# Shaping a nanobody against a sulfur carrier protein

A histidine sits on a helix of the target, next to a tryptophan and near a strand flanked by acidic loops. This is the site a nanobody (VHH) is modelled to bind on the molybdopterin synthase sulfur carrier subunit of Thalassotalea agarivorans. Every structure and binding outcome here is computed, not measured.

Target sequence: MVTIRFFAALKEQLDCSSLTIDKTDISDIAALKAHLVDVNPHWKEALLNNALLASVNHQMVNEQCAIKQGDEVAFFPPVTGG

Starting nanobody: QVQLVESGGGLVQAGGSLRLSCAASESLSSFIHIGWFRQAPGPEREFVATILTRSGRTYYRNSVKGRFTISRDNAKNTVYLQMNNMKPEDTAVYYCAALPRATSPGSPSRYYWGQGTQVTVSS

The predicted pose of the binder on its target:
């Protein structure tokens, strides 16, 4: 089981703050995004945005970061300003 | 706990039509979206069609656009999949699936799935 959280404006855009998935063969963040888009096609624009930020267990990661059962993955909208 | 019950599967000739029904144990408004997936012999279920319950917007897999239509009857808590001009590659077990809205901050949502209904398209 992997827990996914969506933060800030992303959760409003998706109308979803969090969900769990039981799929056991998701290898990394890129595969997770692809799976989420497969099941939620209305999320495609938001999740395939190349500026989207991700974390695994509270550490910011890239799309090649491995995911294992029990992980918590969070997605954040692109950062503006700075 | 959400329960989803599919019906309407069966055998149909290529070019024929079939209509699937999915009765939900709760109001359709309690879901972010509810729709249909299918699994042929192979590793994964594939998306077919879904409807967003707030907007009514529908989404379809490209290979079924123009042939399949998803619809709903809110009074009956039921979603339908009208499948026209069916092809042998549409043969699969069809599953109803729904994603509920989260009701509390500490309770992530999760997908609920029906038992599936077999659809077979003979040539």
């Amino acid at each position: 089981m992997v827990t996914i959280r969506f933060f800030a404006a992303l959760k409003e855009q998706l109308d979803c703050s969090s969900l769990t998935i039981d799929k056991t063969d998701i290898s990394d963040i890129a595969a997770l995004k692809a799976h989420l888009v497969d099941v939620n096609p209305h999320w495609k624009e938001a999740l395939l945005n190349n500026a989207l930020l991700a974390s695994v267990n509270h550490q910011m990661v890239n799309e090649q970061c491995a995911i294992k059962q029990g992980d918590e993955v969070a997605f954040f909208p692109p950062v503006t300003g700075g | 706990q959400v329960q989803l019950v599919e019906s309407g599967g069966g055998l149909v000739q290529a070019g024929g039509s079939l209509r699937l029904s999915c009765a939900a144990s709760e109001s359709l408004s309690s879901f972010i979206h509810i729709g249909w997936f299918r699994q042929a012999p192979g590793p994964e279920r594939e998306f077919v069609a879904t409807i967003l319950t707030r907007s009514g917007r529908t989404y379809y897999r490209n290979s079924v656009k123009g042939r399949f239509t998803i619809s709903r009857d809110n009074a009956k808590n039921t979603v339908y999949l009208q499948m026209n001009n069916m092809k042998p590659e549409d043969t699969a077990v069809y599953y109803c699936a729904a994603l509920p809205r989260a009701t509390s901050p500490g309770s992530p949502s999760r997908y609920y799935w029906g038992q599936g209904t077999q659809v077979t398209v003979s040539s």

Residues are numbered sequentially along each chain, not by an antibody scheme. The histidine is target H42, and the binder's H33, L52 and Y59 rest against it. CDR3 runs along the target's S18–T20 strand, while binder R54 and R101 form salt bridges with target D15.

1. With P108→T/Y111→I, the modelled complex seems more tightly bound. In CDR3, threonine keeps proline's packing against target S18, L19 and T20, and adds hydrogen bonds to S18 and the L19 backbone. Isoleucine still touches target V39 but gives up tyrosine's contact with L19 and hydrogen bond to N40. Better bonding along the strand may explain the gain, though neither substitution is tested alone. Both carry forward.

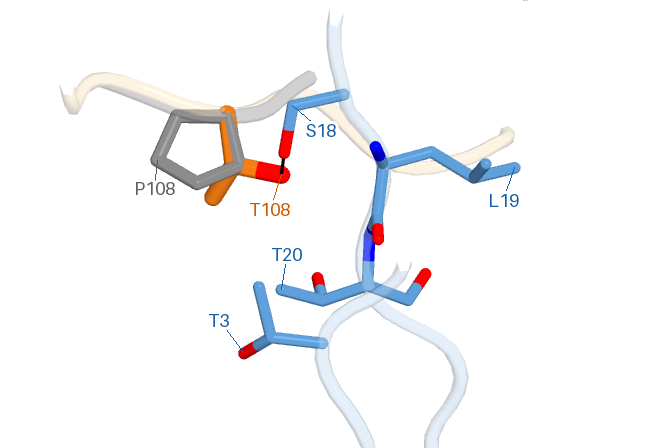
P108→T beside target T3, S18, L19 and T20, with the old side chain gray, the new one orange and target residues blue. Each close-up shows one of several predicted models, with close polar atoms joined by dashes; some don't hold up in repeat predictions, and the text doesn't count them.

2. If R54→K/S109→T is made, the binder is predicted to bind the target better. Lysine preserves the CDR2 salt bridge to target D15. T109 keeps the backbone pairing with target S18 and T20 and now leans on L19, plausibly through its extra methyl group. Binder T108 also gains a hydrogen bond to the target's S18 backbone. Both substitutions are kept.

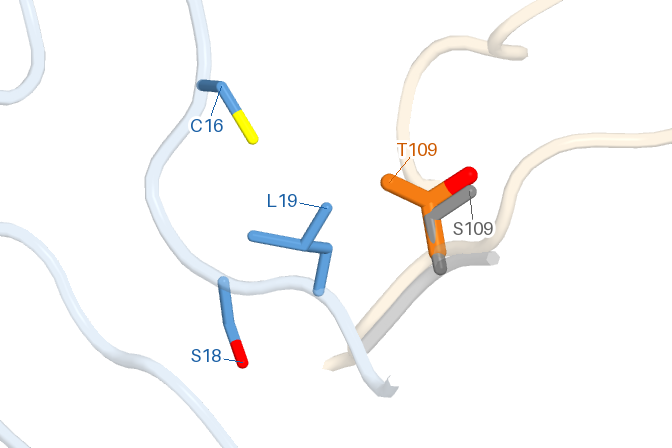
S109→T with target C16, S18 and L19.

3. Introduced into the best design so far, G106→N produces no net change in predicted binding. Glycine and asparagine alike only graze target R5, so this CDR3 position seems to offer an amide little to bond with. Glycine stays.

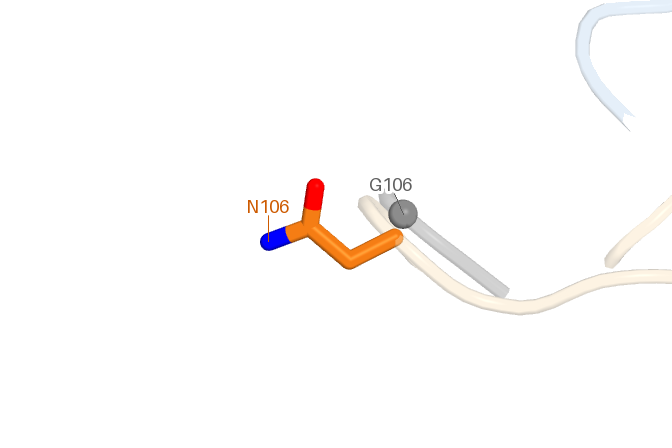
G106→N, with no target residue close enough to draw.

4. The I32→E/G106→L variant's predicted grip on the target is far looser than before. I32, in CDR1, had rested on target C16, and the variant has no reliable placement. Glutamate may be repelled by nearby target D15, though leucine could also strain the CDR3 loop. Neither is kept.

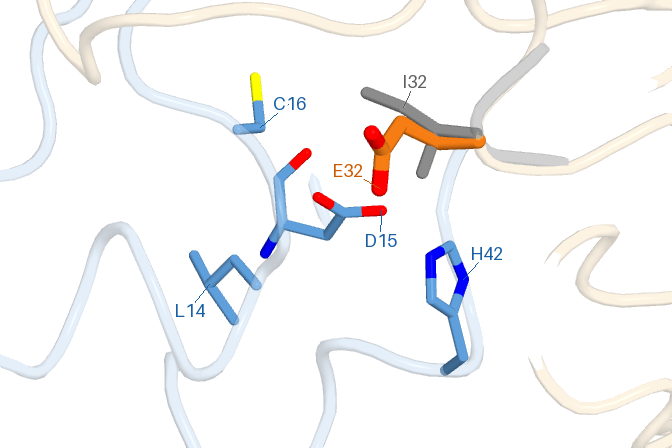
I32→E laid onto the earlier pose, with target L14, D15, C16 and H42.

5. With I32→W/L99→F, the modelled complex seems much more loosely bound. The original side chains touch target C16 and, from CDR3, target W43. The larger aromatic rings may not fit these spaces, but the model cannot settle on a bound arrangement, so crowding is only an inference. The pair is dropped.

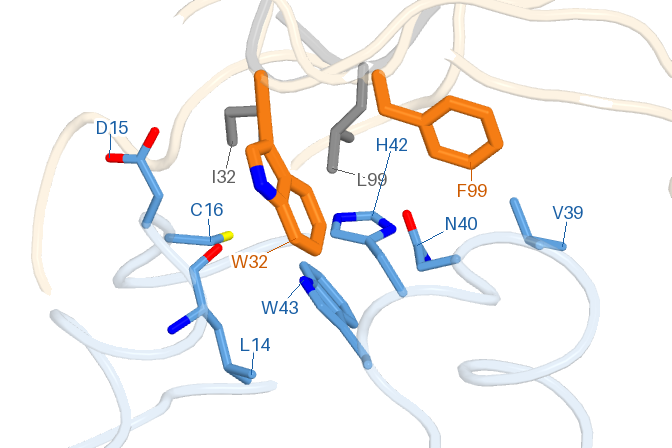
I32→W/L99→F laid onto the earlier pose, with target residues including C16, H42 and W43.

6. If I32→N is made, the binder is expected to bind the target better. Asparagine trades packing on target C16 for hydrogen bonds to H42 and the backbone of L14 and D15. A small neutral amide, able to donate and accept hydrogen bonds, seems well suited to this polar spot. Elsewhere, binder A102 pairs its backbone with target S17, while binder T108 stops packing against target T20. N32 carries forward.

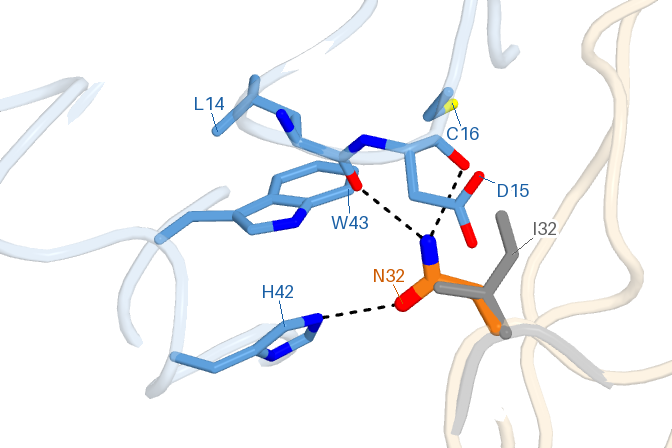
I32→N among target L14, D15, C16, H42 and W43.

7. Introduced into the best design so far, L52→F/R110→A produces a large loss in predicted binding. Binder L52, in CDR2, had lain against target H42, and R110, in CDR3, had formed a salt bridge with target D22. Alanine cannot make that bridge, and phenylalanine may crowd the histidine. No dependable structure emerges to tell these causes apart, and both substitutions are discarded.

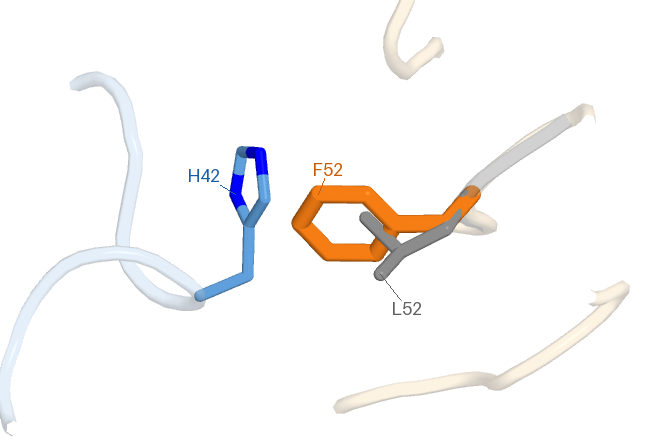
L52→F laid onto the earlier pose, beside target H42.

8. The L52→I/T109→R variant's computed grip is far looser than before. Isoleucine still touches target H42. Arginine hydrogen-bonds to target S17 and S18, but its backbone no longer pairs with S18. Binder A102 loses its bonds to target S17, and binder T108 its bond to the S18 backbone. The new side-chain bonds appear to be poor compensation for the backbone ones, and the variant is set aside.

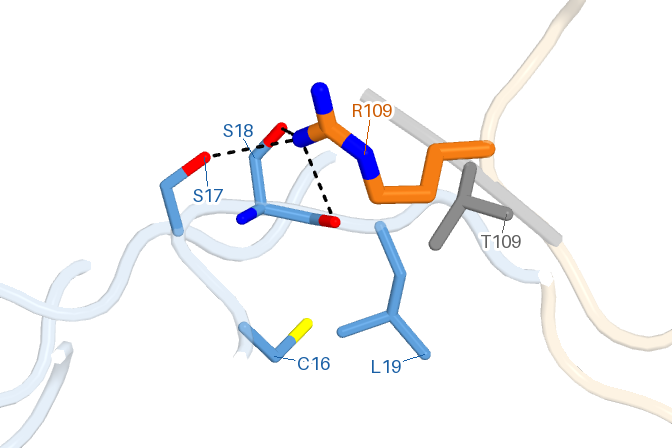
T109→R with target C16, S17, S18 and L19.

9. With R101→G, the modelled complex seems much more loosely bound. CDR3 loses its salt bridge to target D15, along with the bonds from binder A102 to target S17 and from binder T108 to the S18 backbone. Binder K54, whose own bridge to D15 had lapsed, re-forms it without making up the loss. Arginine probably both supplies charge and steadies the loop, so it stays.

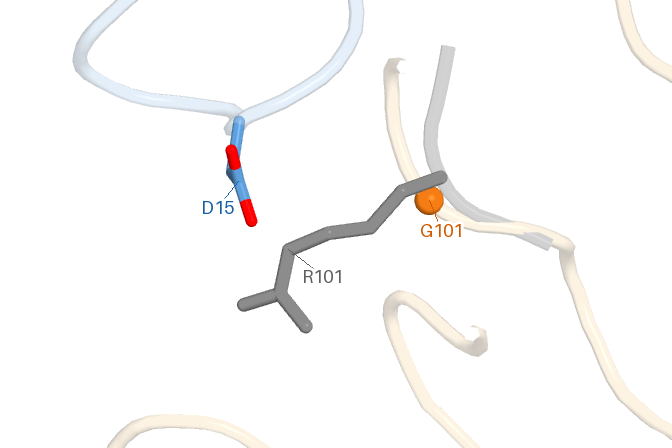
R101→G beside target D15.

10. If L52→I/T109→E is made, the binder is predicted to bind the target worse. I52 again touches target H42. Glutamate retains the backbone pairing with target S18 and T20, which may be why it costs less than arginine, but it no longer packs against L19. The bonds from binder A102 to target S17 and from binder T108 to the S18 backbone vanish again. Isoleucine's share of the loss is unknown, and neither substitution is kept.

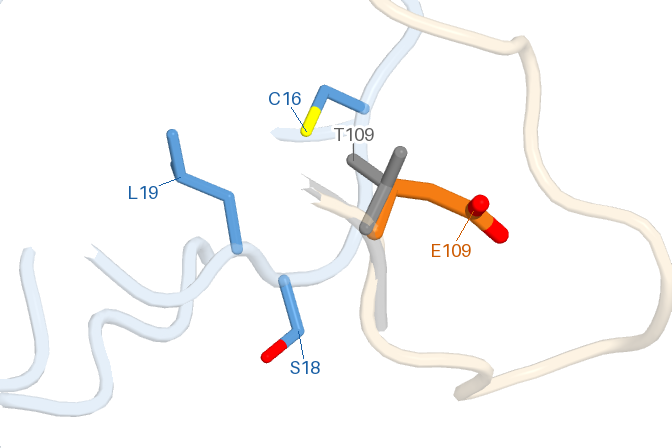
T109→E with target C16, S18 and L19.

11. Introduced into the best design so far, L99→D produces a large loss in computed binding. Leucine had sat against target W43, and with aspartate the binder cannot be placed with confidence. The likely cause is the cost of burying a charge where a hydrocarbon met the tryptophan. Leucine stays.

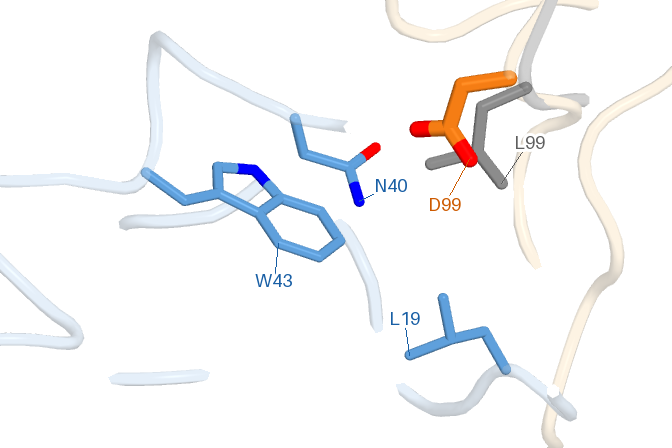
L99→D laid onto the earlier pose, with target L19, N40 and W43.

12. The H33→S/I111→T variant's predicted grip is much looser than before. In CDR1, histidine had hydrogen-bonded to target N40 and pressed against H42, whereas serine scarcely reaches either. Threonine still meets target V39, but the binder shifts on the target. The shorter reach at position 33 is a plausible cause, though threonine may contribute. Both are dropped.

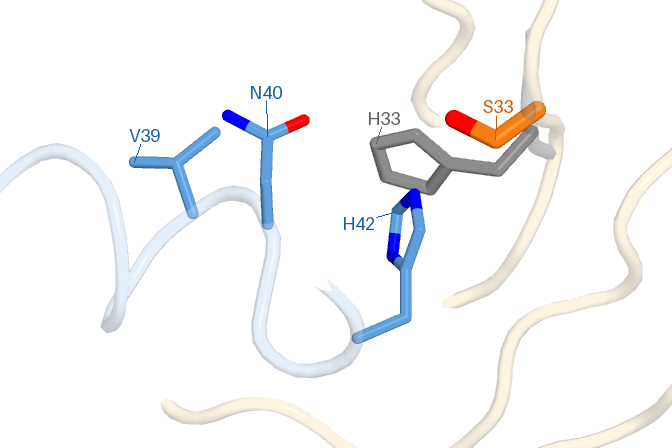
H33→S with target V39, N40 and H42.

13. With L52→S/T109→L, the modelled complex seems far more loosely bound. Serine may be too small to cover target H42 as leucine did. At position 109, leucine lacks the beta-branched shape that suits threonine to strand pairing. Both ideas are tentative because the variant's placement is uncertain, and it goes no further.

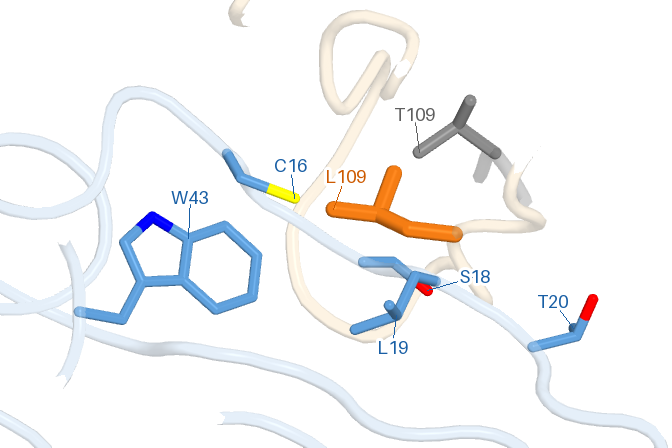
T109→L laid onto the earlier pose, with target C16, S18, L19, T20 and W43.

14. If Y59→R/L99→A is made, the binder is expected to bind much worse. The pair replaces the CDR2 ring that touches target H42 and trims the side chain that touches target W43. No trustworthy arrangement results, and either change could be responsible. Neither is retained.

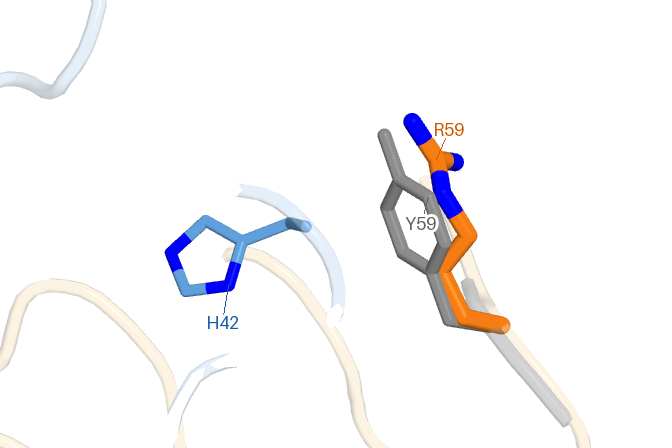
Y59→R from the paired variant, laid onto the earlier pose beside target H42.

15. Introduced alone into the best design so far, Y59→R produces a large loss in predicted binding. Even with L99 intact, the binder finds no convincing position. Tyrosine's ring probably gives target H42 a packing surface that a flexible, charged arginine cannot. Tyrosine stays.

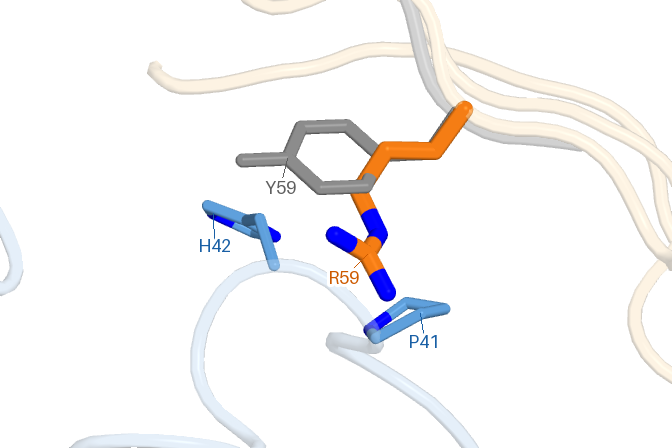
Y59→R laid onto the earlier pose, with target P41 and H42.

16. The H33→Y/I111→Y variant's modelled grip is far looser than before. Y33 still touches target H42 but exchanges histidine's hydrogen bond to N40 for one to the V39 backbone. Y111 reaches beyond target V39 to touch L19 and bond with N40, and binder S107 gains a bond to target S17. These contacts look reasonable and do not explain the loss. The pair is discarded.

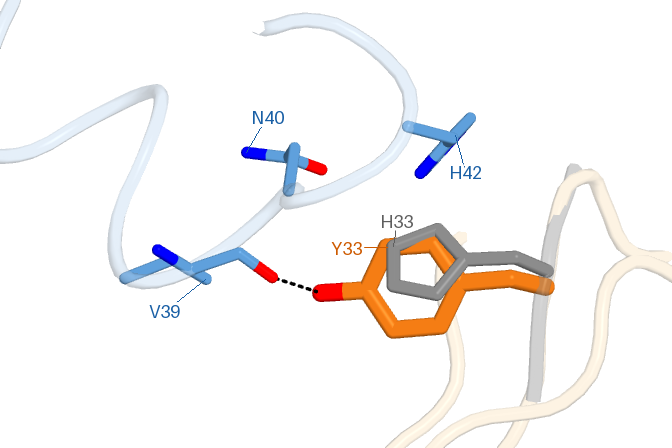
H33→Y with target V39, N40 and H42.

The best design overall is variant 6, carrying I32→N/R54→K/P108→T/S109→T/Y111→I. It is predicted to bind far better than the starting nanobody, and its interface is modelled with confidence.

Final sequence: QVQLVESGGGLVQAGGSLRLSCAASESLSSFNHIGWFRQAPGPEREFVATILTKSGRTYYRNSVKGRFTISRDNAKNTVYLQMNNMKPEDTAVYYCAALPRATSPGSTTRIYWGQGTQVTVSS

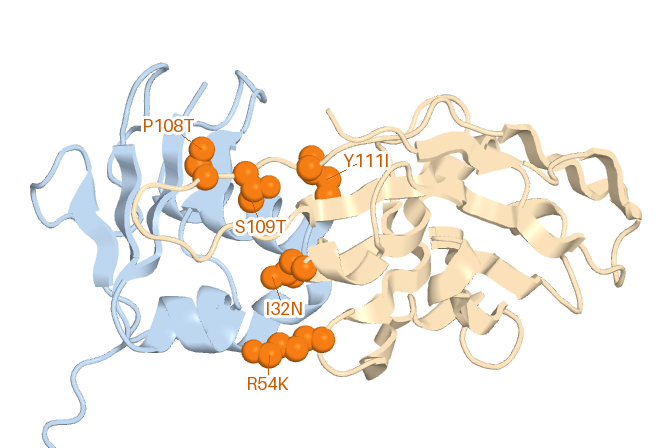
The final complex, with the target pale blue, the binder pale orange and side chains that differ from the start as orange spheres.

The predictions favor a binder whose CDR3 backbone pairs with target S17, S18 and T20, through A102 and the stretch bearing threonines at 108 and 109. On either side, binder R101 and R110 meet target D15 and D22, although only R101 is tested alone. Position 32 does best with a small neutral amide that links the target's backbone to H42.

Around the target's helix, the favored binder keeps H33, L52 and the aromatic Y59 against target H42, and a hydrophobic leucine at 99 against target W43. Binder I111 and framework F37 cover target V39, while framework F47 covers target P41.

The clearest things to avoid are aspartate at binder position 99, arginine at 59 and glycine at 101. Paired substitutions also argue, less directly, against acidic or bulky residues at 32, reshaped side chains at 33 and 52, and longer ones at 109.